# Mutating a nanobody against an actinomycete response regulator

The target was a response regulator from Actinomycetes, possibly a single domain of the full protein.

Target sequence: MTATPGRRLRIIIADDQASVRQGLELLLGALPDFDVVAAAADGRQAVDQVAEHHPDAILLDLHMPVMDGVEATRILTAEHPEVAIVVLTTYFDDASVLDALRGGARSYLTKDADRKDIAHALRAAADGLAVFDPRVHAALLSA

Starting nanobody, numbered sequentially like the target rather than by an antibody scheme: DVQLQASGGGSVQAGGSLRLSCVASQNISKFFLVGWYRQVPGSQRERVALIANDNIIYAGSVEGRFTISRDNAKNSIYLQMNNLKPEDSAVYYCRAFDSKSYWGQGTQVTVSS

Predicted starting complex, target first:
Amino acid sequence: MTATPGRRLRIIIADDQASVRQGLELLLGALPDFDVVAAAADGRQAVDQVAEHHPDAILLDLHMPVMDGVEATRILTAEHPEVAIVVLTTYFDDASVLDALRGGARSYLTKDADRKDIAHALRAAADGLAVFDPRVHAALLSA
Amino acid sequence: DVQLQASGGGSVQAGGSLRLSCVASQNISKFFLVGWYRQVPGSQRERVALIANDNIIYAGSVEGRFTISRDNAKNSIYLQMNNLKPEDSAVYYCRAFDSKSYWGQGTQVTVSS
């Protein structure tokens, strides 16, 4: 008999807006089953932080400077296929959402999603499941 | 199917230079990511350098000393290694990736002090 102790889900938050990043760090870091192990302000930092910390999942903004979230998703999928990628975006941009899906992202939500829904998506993604914001889902179907 | 042939390894004194080459059997311009990785016995394979579209990423331990490049006309990927250190000794593997990985068979680099 071996039981894994209540292991926290190790996550990275990548978003170029400091207020969004800090807010999500506080919210998710306060939850008993989450461990925010690093944060990134652009896609290049996101790639570097995943390589350093080996998280279970990353919450990844699509539109960031230096390297955007679509490019970061493709690199992360190539180098760290075990890491669940949950994309958080401002827009119902069919092209960027579709590109991220093709690149290996598991779930997509808009930034106006309830913060509890973001936590749910991260938990589900770490278990190999996809969660979609209904508005993003509708946009994918109409494309 | 894509075949990658790596070459250019060898033995060199610390401070020396080597240039690795990797020739692909198909057009490398179609791959999202090309790169060089290295492995010492008993360790996991680690990234040395990659090119993904317009992004070039180096491992921190080699930045400023190594330069990755590609020549689409020759279907080749290169790694120029300058100011080599004993810690750089490893088998170096080239890689091409789009949705599936293709790896070269490796070329040994040995740096003596």

All structures and outcomes here were computed rather than measured, with each effect judged by comparing predicted interfaces.

## Design 1: F97Y

Binder F97, in CDR3, rested against A78 on a target helix. Changing it to tyrosine was predicted to improve binding, and F97Y was carried forward. Y97 lay against the same alanine and made no new hydrogen bond, so the contacts did not explain the gain. A hydroxyl may simply suit a partly exposed ring.

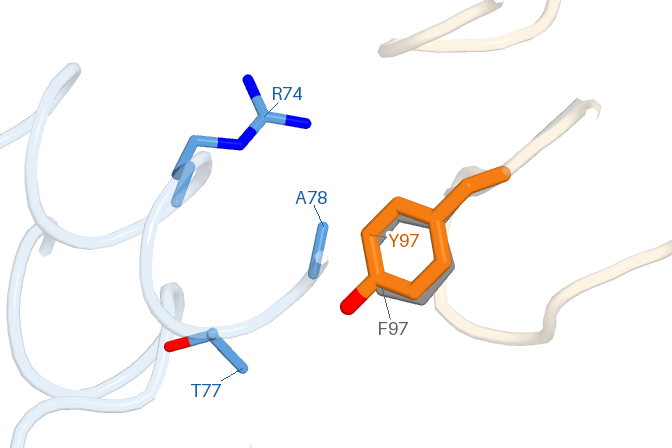
F97Y beside target R74, T77 and A78, with the old side chain in gray, the new one in orange and target residues in blue. In every panel, a dashed line is a polar contact in that particular model; a bond that most other predictions lack is treated as absent in the text.

## Design 2: R95M+D98N

Two charged CDR3 residues were made neutral. Binder R95 had hydrogen-bonded to the backbone of target A78, and binder D98 had formed a salt bridge with target R74. Predicted binding was far weaker, and both mutations were dropped.

The complex could not be modelled with confidence. Methionine cannot donate arginine's hydrogen bond, and asparagine cannot form a salt bridge, so either loss or both could have been responsible.

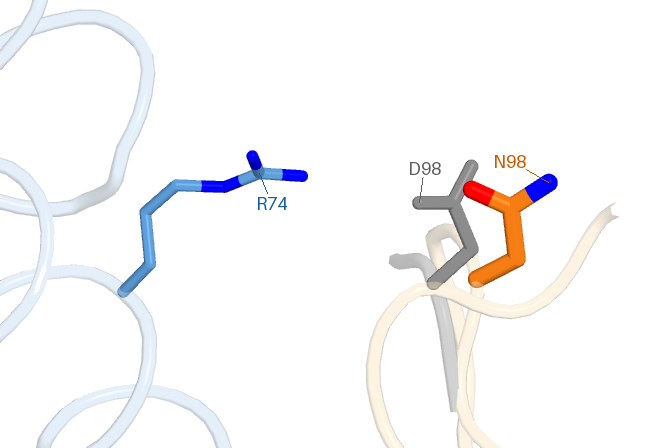
D98N near target R74, with the variant overlaid on the earlier design's pose.

## Design 3: N53Y+S99N

In the binder's CDR2, N53 lay against target E71 and hydrogen-bonded to it, while S99 in CDR3 had no stable contact. The double mutant was a better predicted binder and became the best design so far.

Y53 spread across target E71 and I75, and N99 just reached target R74. The hydrogen bond to E71 disappeared, as did a salt bridge between binder framework R47 and target E79. Broader coverage of the helix by the ring may have outweighed those losses, although the two mutations' contributions were not separated.

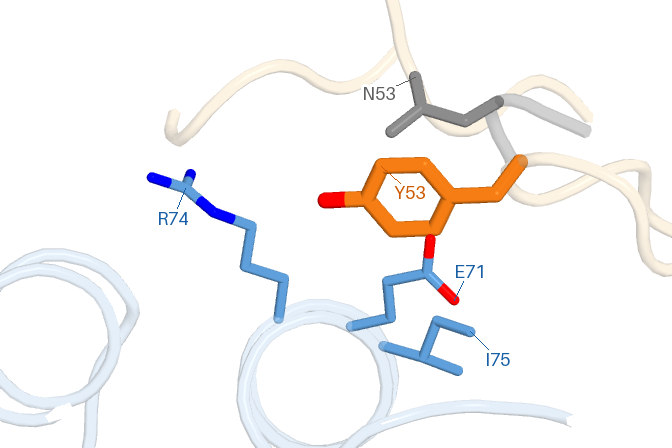
N53Y with target E71, R74 and I75.

## Design 4: N55H

Binder N55, also in CDR2, leaned on M67 in a target loop. Histidine here was predicted to be advantageous, and it joined F97Y, N53Y and S99N in the best design so far.

H55 kept the methionine contact and added a hydrogen bond to target E71. The likely benefit was that an imidazole can do both jobs, offering a flat face to methionine and an NH to the carboxylate.

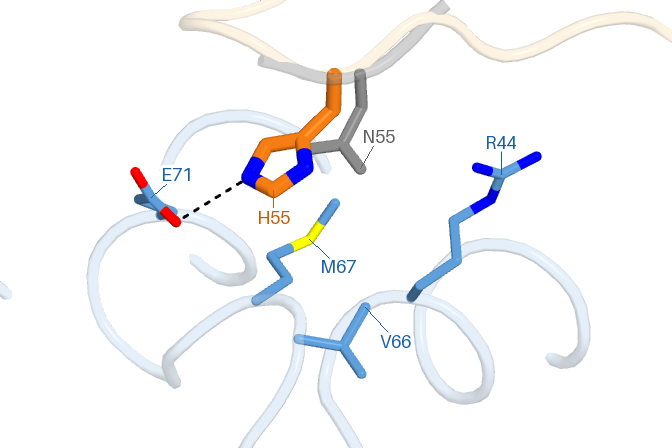
N55H among target R44, V66, M67 and E71.

## Design 5: I57V

The side chain of binder I57, in CDR2, sat against R44 on a target helix. Shortening it to valine was expected to hurt, so isoleucine stayed. V57 still touched R44, but with one carbon fewer it probably covered less of the arginine's aliphatic stem and the surface around it.

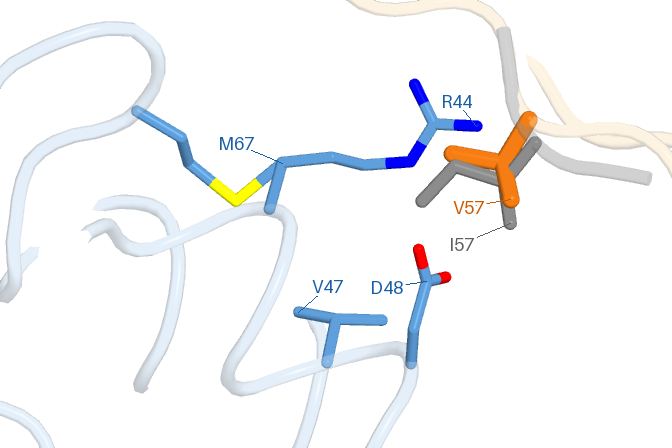
I57V with target R44, V47, D48 and M67.

## Design 6: Y58I

Binder Y58, next along CDR2, had no lasting contact with the target. Isoleucine was predicted to be tolerated, but offered no gain and was not adopted. I58 only grazed target R44, suggesting that this side chain lay too far out for the exchange to matter.

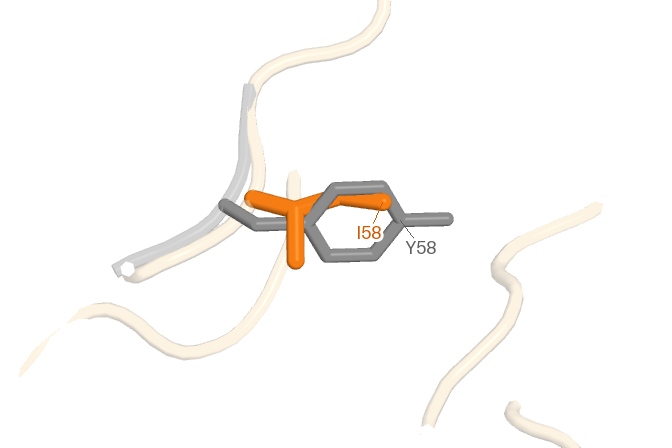
Y58I, with no target residue close enough to be drawn.

## Design 7: I56D

Binder I56, in CDR2, hydrogen-bonded to target R44 through its own backbone. With aspartate in its place, predicted binding was essentially unchanged, and I56 was retained. D56 made the same backbone bond and no salt bridge. Its carboxylate presumably pointed away from the arginine, where the added charge could do little.

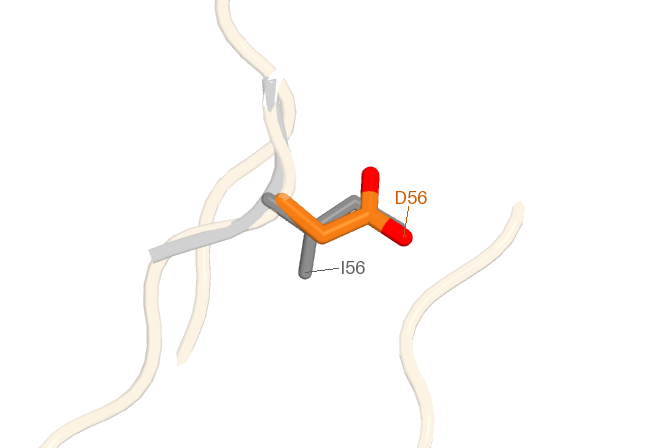
I56D, with no target residue within drawing range.

## Design 8: N99G

In the best design so far, binder N99 hydrogen-bonded to target R74. Removing its side chain was predicted to be neutral, and the mutation was not kept. G99 had no persistent contact, so the bond was probably worth little, as is common for exposed polar pairs that compete with water. This also hinted that N53Y had supplied most of the gain in design 3.

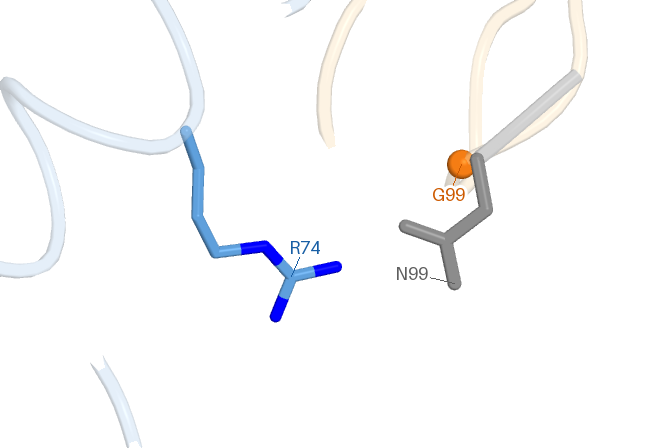
N99G next to target R74.

## Design 9: D98Y

Binder D98 now made only marginal contact with target R74. The tyrosine variant was a poorer predicted binder and was set aside. Y98 did gain a backbone-mediated hydrogen bond with R74, so the contacts alone did not account for the decline. Aspartate may have provided longer-range attraction to the arginine, or supported a CDR3 shape that the bulky ring disturbed.

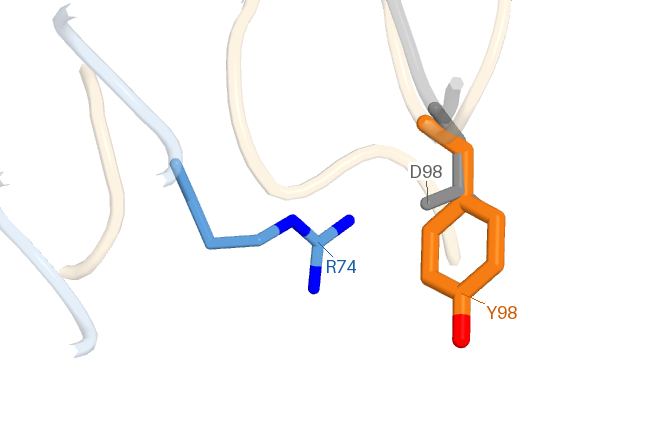
D98Y next to target R74.

## Design 10: N99F

Phenylalanine replaced binder N99, the hydrogen-bond partner of target R74. This was predicted to impair binding, and asparagine remained. F99 pressed against target R74 and G103 without the hydrogen bond. Since glycine had lost that bond at no apparent cost, the ring's bulk was the more likely problem.

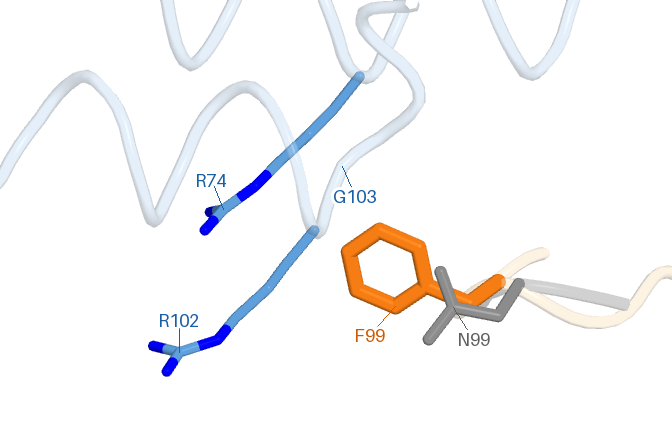
N99F with target R74, R102 and G103.

## Design 11: F32L+Y58K

Binder F32, in CDR1, lay across target R74 and I75, whereas binder Y58 had no regular partner. Together, the mutations were predicted to be highly damaging, and neither was kept.

L32 touched R74 but no longer I75, and K58 merely brushed target R44. Elsewhere, binder R47 regained its salt bridge with target E79 and binder I57 met target I75, suggesting a shifted fit. Position 58 had already accepted isoleucine, which made the lost ring at 32 the stronger suspect. However, lysine also put a positive charge near R44, and the pair was not tested apart.

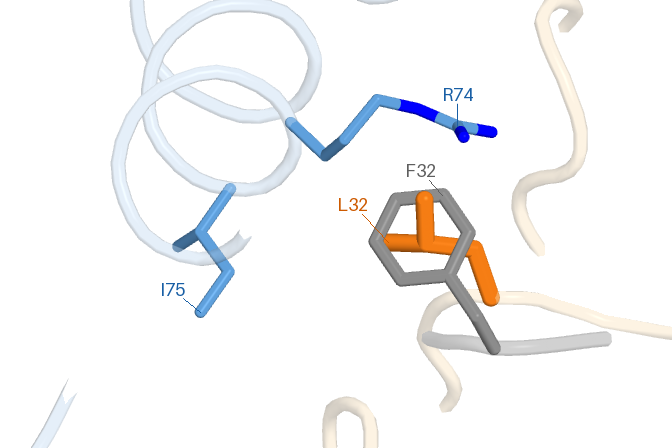
F32L with target R74 and I75.

## Design 12: H55Y

Binder H55 rested on target M67 and hydrogen-bonded to target E71. Tyrosine was expected neither to help nor to hurt, so histidine was retained.

Y55 contacted target V66, M67 and E71, with hydrogen bonds to E71 and the V66 backbone. Meanwhile, the backbone bond from binder I56 to target R44 was lost. The larger ring may have traded one interaction for others by nudging CDR2.

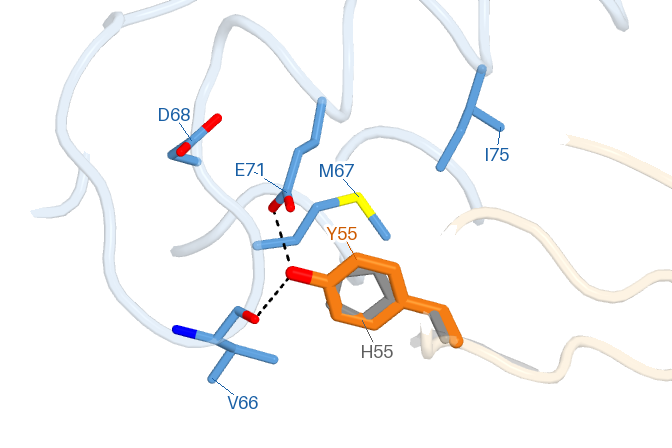
H55Y among target V66, M67, D68, E71 and I75.

## Design 13: L33E+Y53L

Binder L33, in CDR1, was in faint contact with target A78 and E79. Binder Y53, as modelled in the best design so far, lay on target E71 and hydrogen-bonded to target R74. The double mutant was a much poorer predicted binder and was discarded.

No reliable binding arrangement emerged. E33 would have brought a negative charge close to E79, while L53 lacked both the ring and the hydroxyl of tyrosine. Both were plausible causes, and their shares remained unknown.

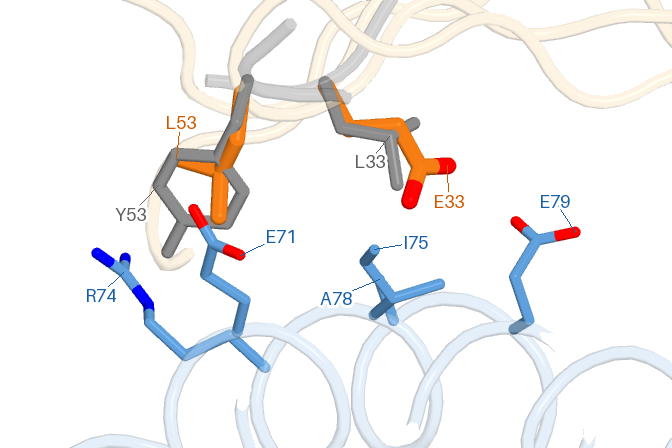
Y53L and L33E with target E71, R74, I75, A78 and E79, with the variant overlaid on the earlier design's pose.

## Design 14: N99W

Binder N99, with its hydrogen bond to target R74, was changed to tryptophan. Predicted binding was much weaker, and the mutation was rejected.

W99 lay against target R74, T77 and G103, yet the broader contact brought no benefit. Glycine and asparagine had been about equal, phenylalanine poorer and tryptophan far poorer. That order suggested limited room, with large rings straining CDR3 or displacing the binder.

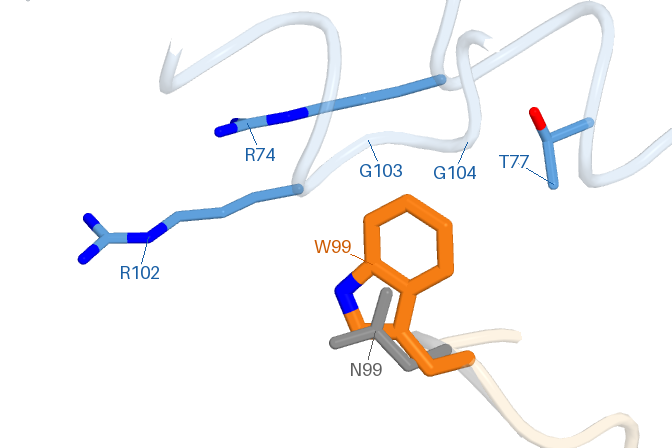
N99W among target R74, T77, R102, G103 and G104.

## Design 15: I56W

Tryptophan was also placed at binder I56, whose contact was the backbone hydrogen bond to target R44. It was predicted to be tolerated without improving binding, and I56 stayed. W56 preserved the bond and added nothing. With aliphatic, acidic and aromatic residues all behaving alike, this side chain most likely faced away from the target.

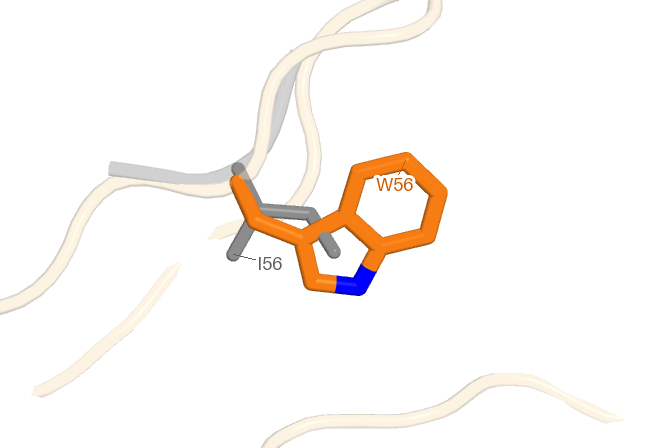
I56W, with no target residue near enough to be shown.

## Design 16: Y53I

Binder Y53 covered target E71 and hydrogen-bonded to target R74. Isoleucine was predicted to impair binding, so tyrosine was kept.

I53 scarcely reached E71 and made no bond to R74. Binder I56 also lost its backbone bond to target R44, and the return of the salt bridge between binder R47 and target E79 did not compensate. Like the original asparagine, isoleucine was probably too short to span this stretch of helix as tyrosine did.

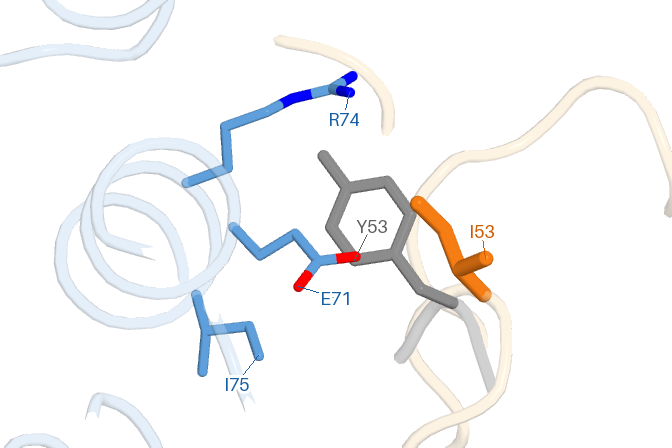
Y53I with target E71, R74 and I75.

## Design 17: I57L+D98T

Binder I57 sat against target R44, and binder D98 lightly touched target R74. This pair of mutations was predicted to be severely damaging and was not carried forward.

The binder could not be placed confidently on the target. Leucine moved the side-chain branch at 57, and threonine removed the charge at 98. Both positions had been sensitive to other single mutations, so either change might have contributed.

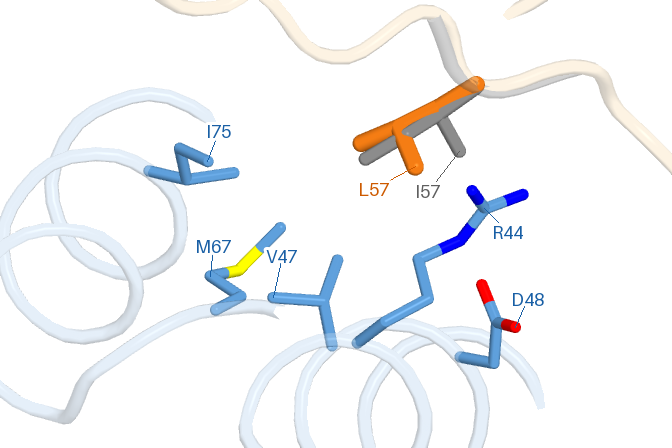
I57L with target R44, V47, D48, M67 and I75, with the variant overlaid on the earlier design's pose.

## The best design and what the target favors

Design 4, carrying N53Y+N55H+F97Y+S99N, was the best overall. Its interface was modelled with confidence, and its predicted binding was far stronger than that of the starting nanobody.

Final sequence: DVQLQASGGGSVQAGGSLRLSCVASQNISKFFLVGWYRQVPGSQRERVALIAYDHIIYAGSVEGRFTISRDNAKNSIYLQMNNLKPEDSAVYYCRAYDNKSYWGQGTQVTVSS

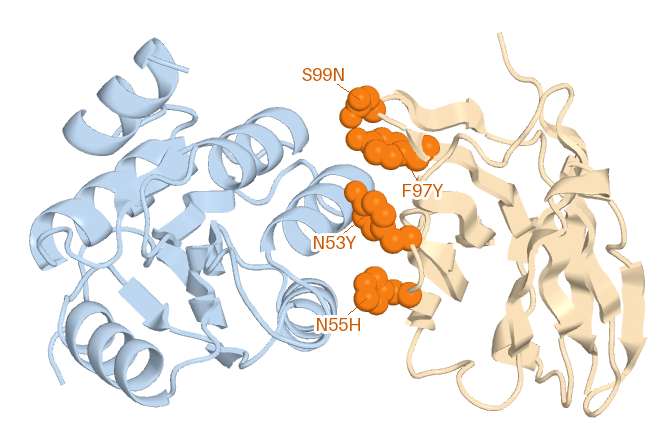
The whole final complex, with the target in pale blue, the binder in pale orange and side chains that differ from the start as orange spheres.

The predictions favored aromatic side chains along the target helix bearing E71, R74, I75 and A78. Tyrosine was preferred at binder 53, where it spanned E71 and R74, and at binder 97, over A78. Phenylalanine at 32, across R74 and I75, appeared worth preserving, although it was changed only as part of a pair. Binder 55 suited a hydrogen-bonding ring, histidine or tyrosine, that could reach both target M67 and E71. Against target R44, isoleucine at 57 was favored over valine.

Target E79 received a hydrogen bond from binder Y37 and a salt bridge from binder R95, which also bonded to the A78 backbone. Binder L50 rested on E79 and binder A52 on I75. None of these four was mutated alone, so their importance was inferred mainly from the structure. Aspartate was the safest choice at 98, since every design that replaced it was a poorer predicted binder.

Binder 56 accepted very different side chains, 58 accepted isoleucine, and 99 did best with a small residue. The predictions argued against large rings at 99, tyrosine at 98 and shorter aliphatic residues at 53 or 57. Less certainly, they also argued against neutralizing R95 or placing an acid at 33, near target E79. Extra contacts helped only in some places, and the favored side chains seemed to be those that fitted the surface without displacing their neighbors.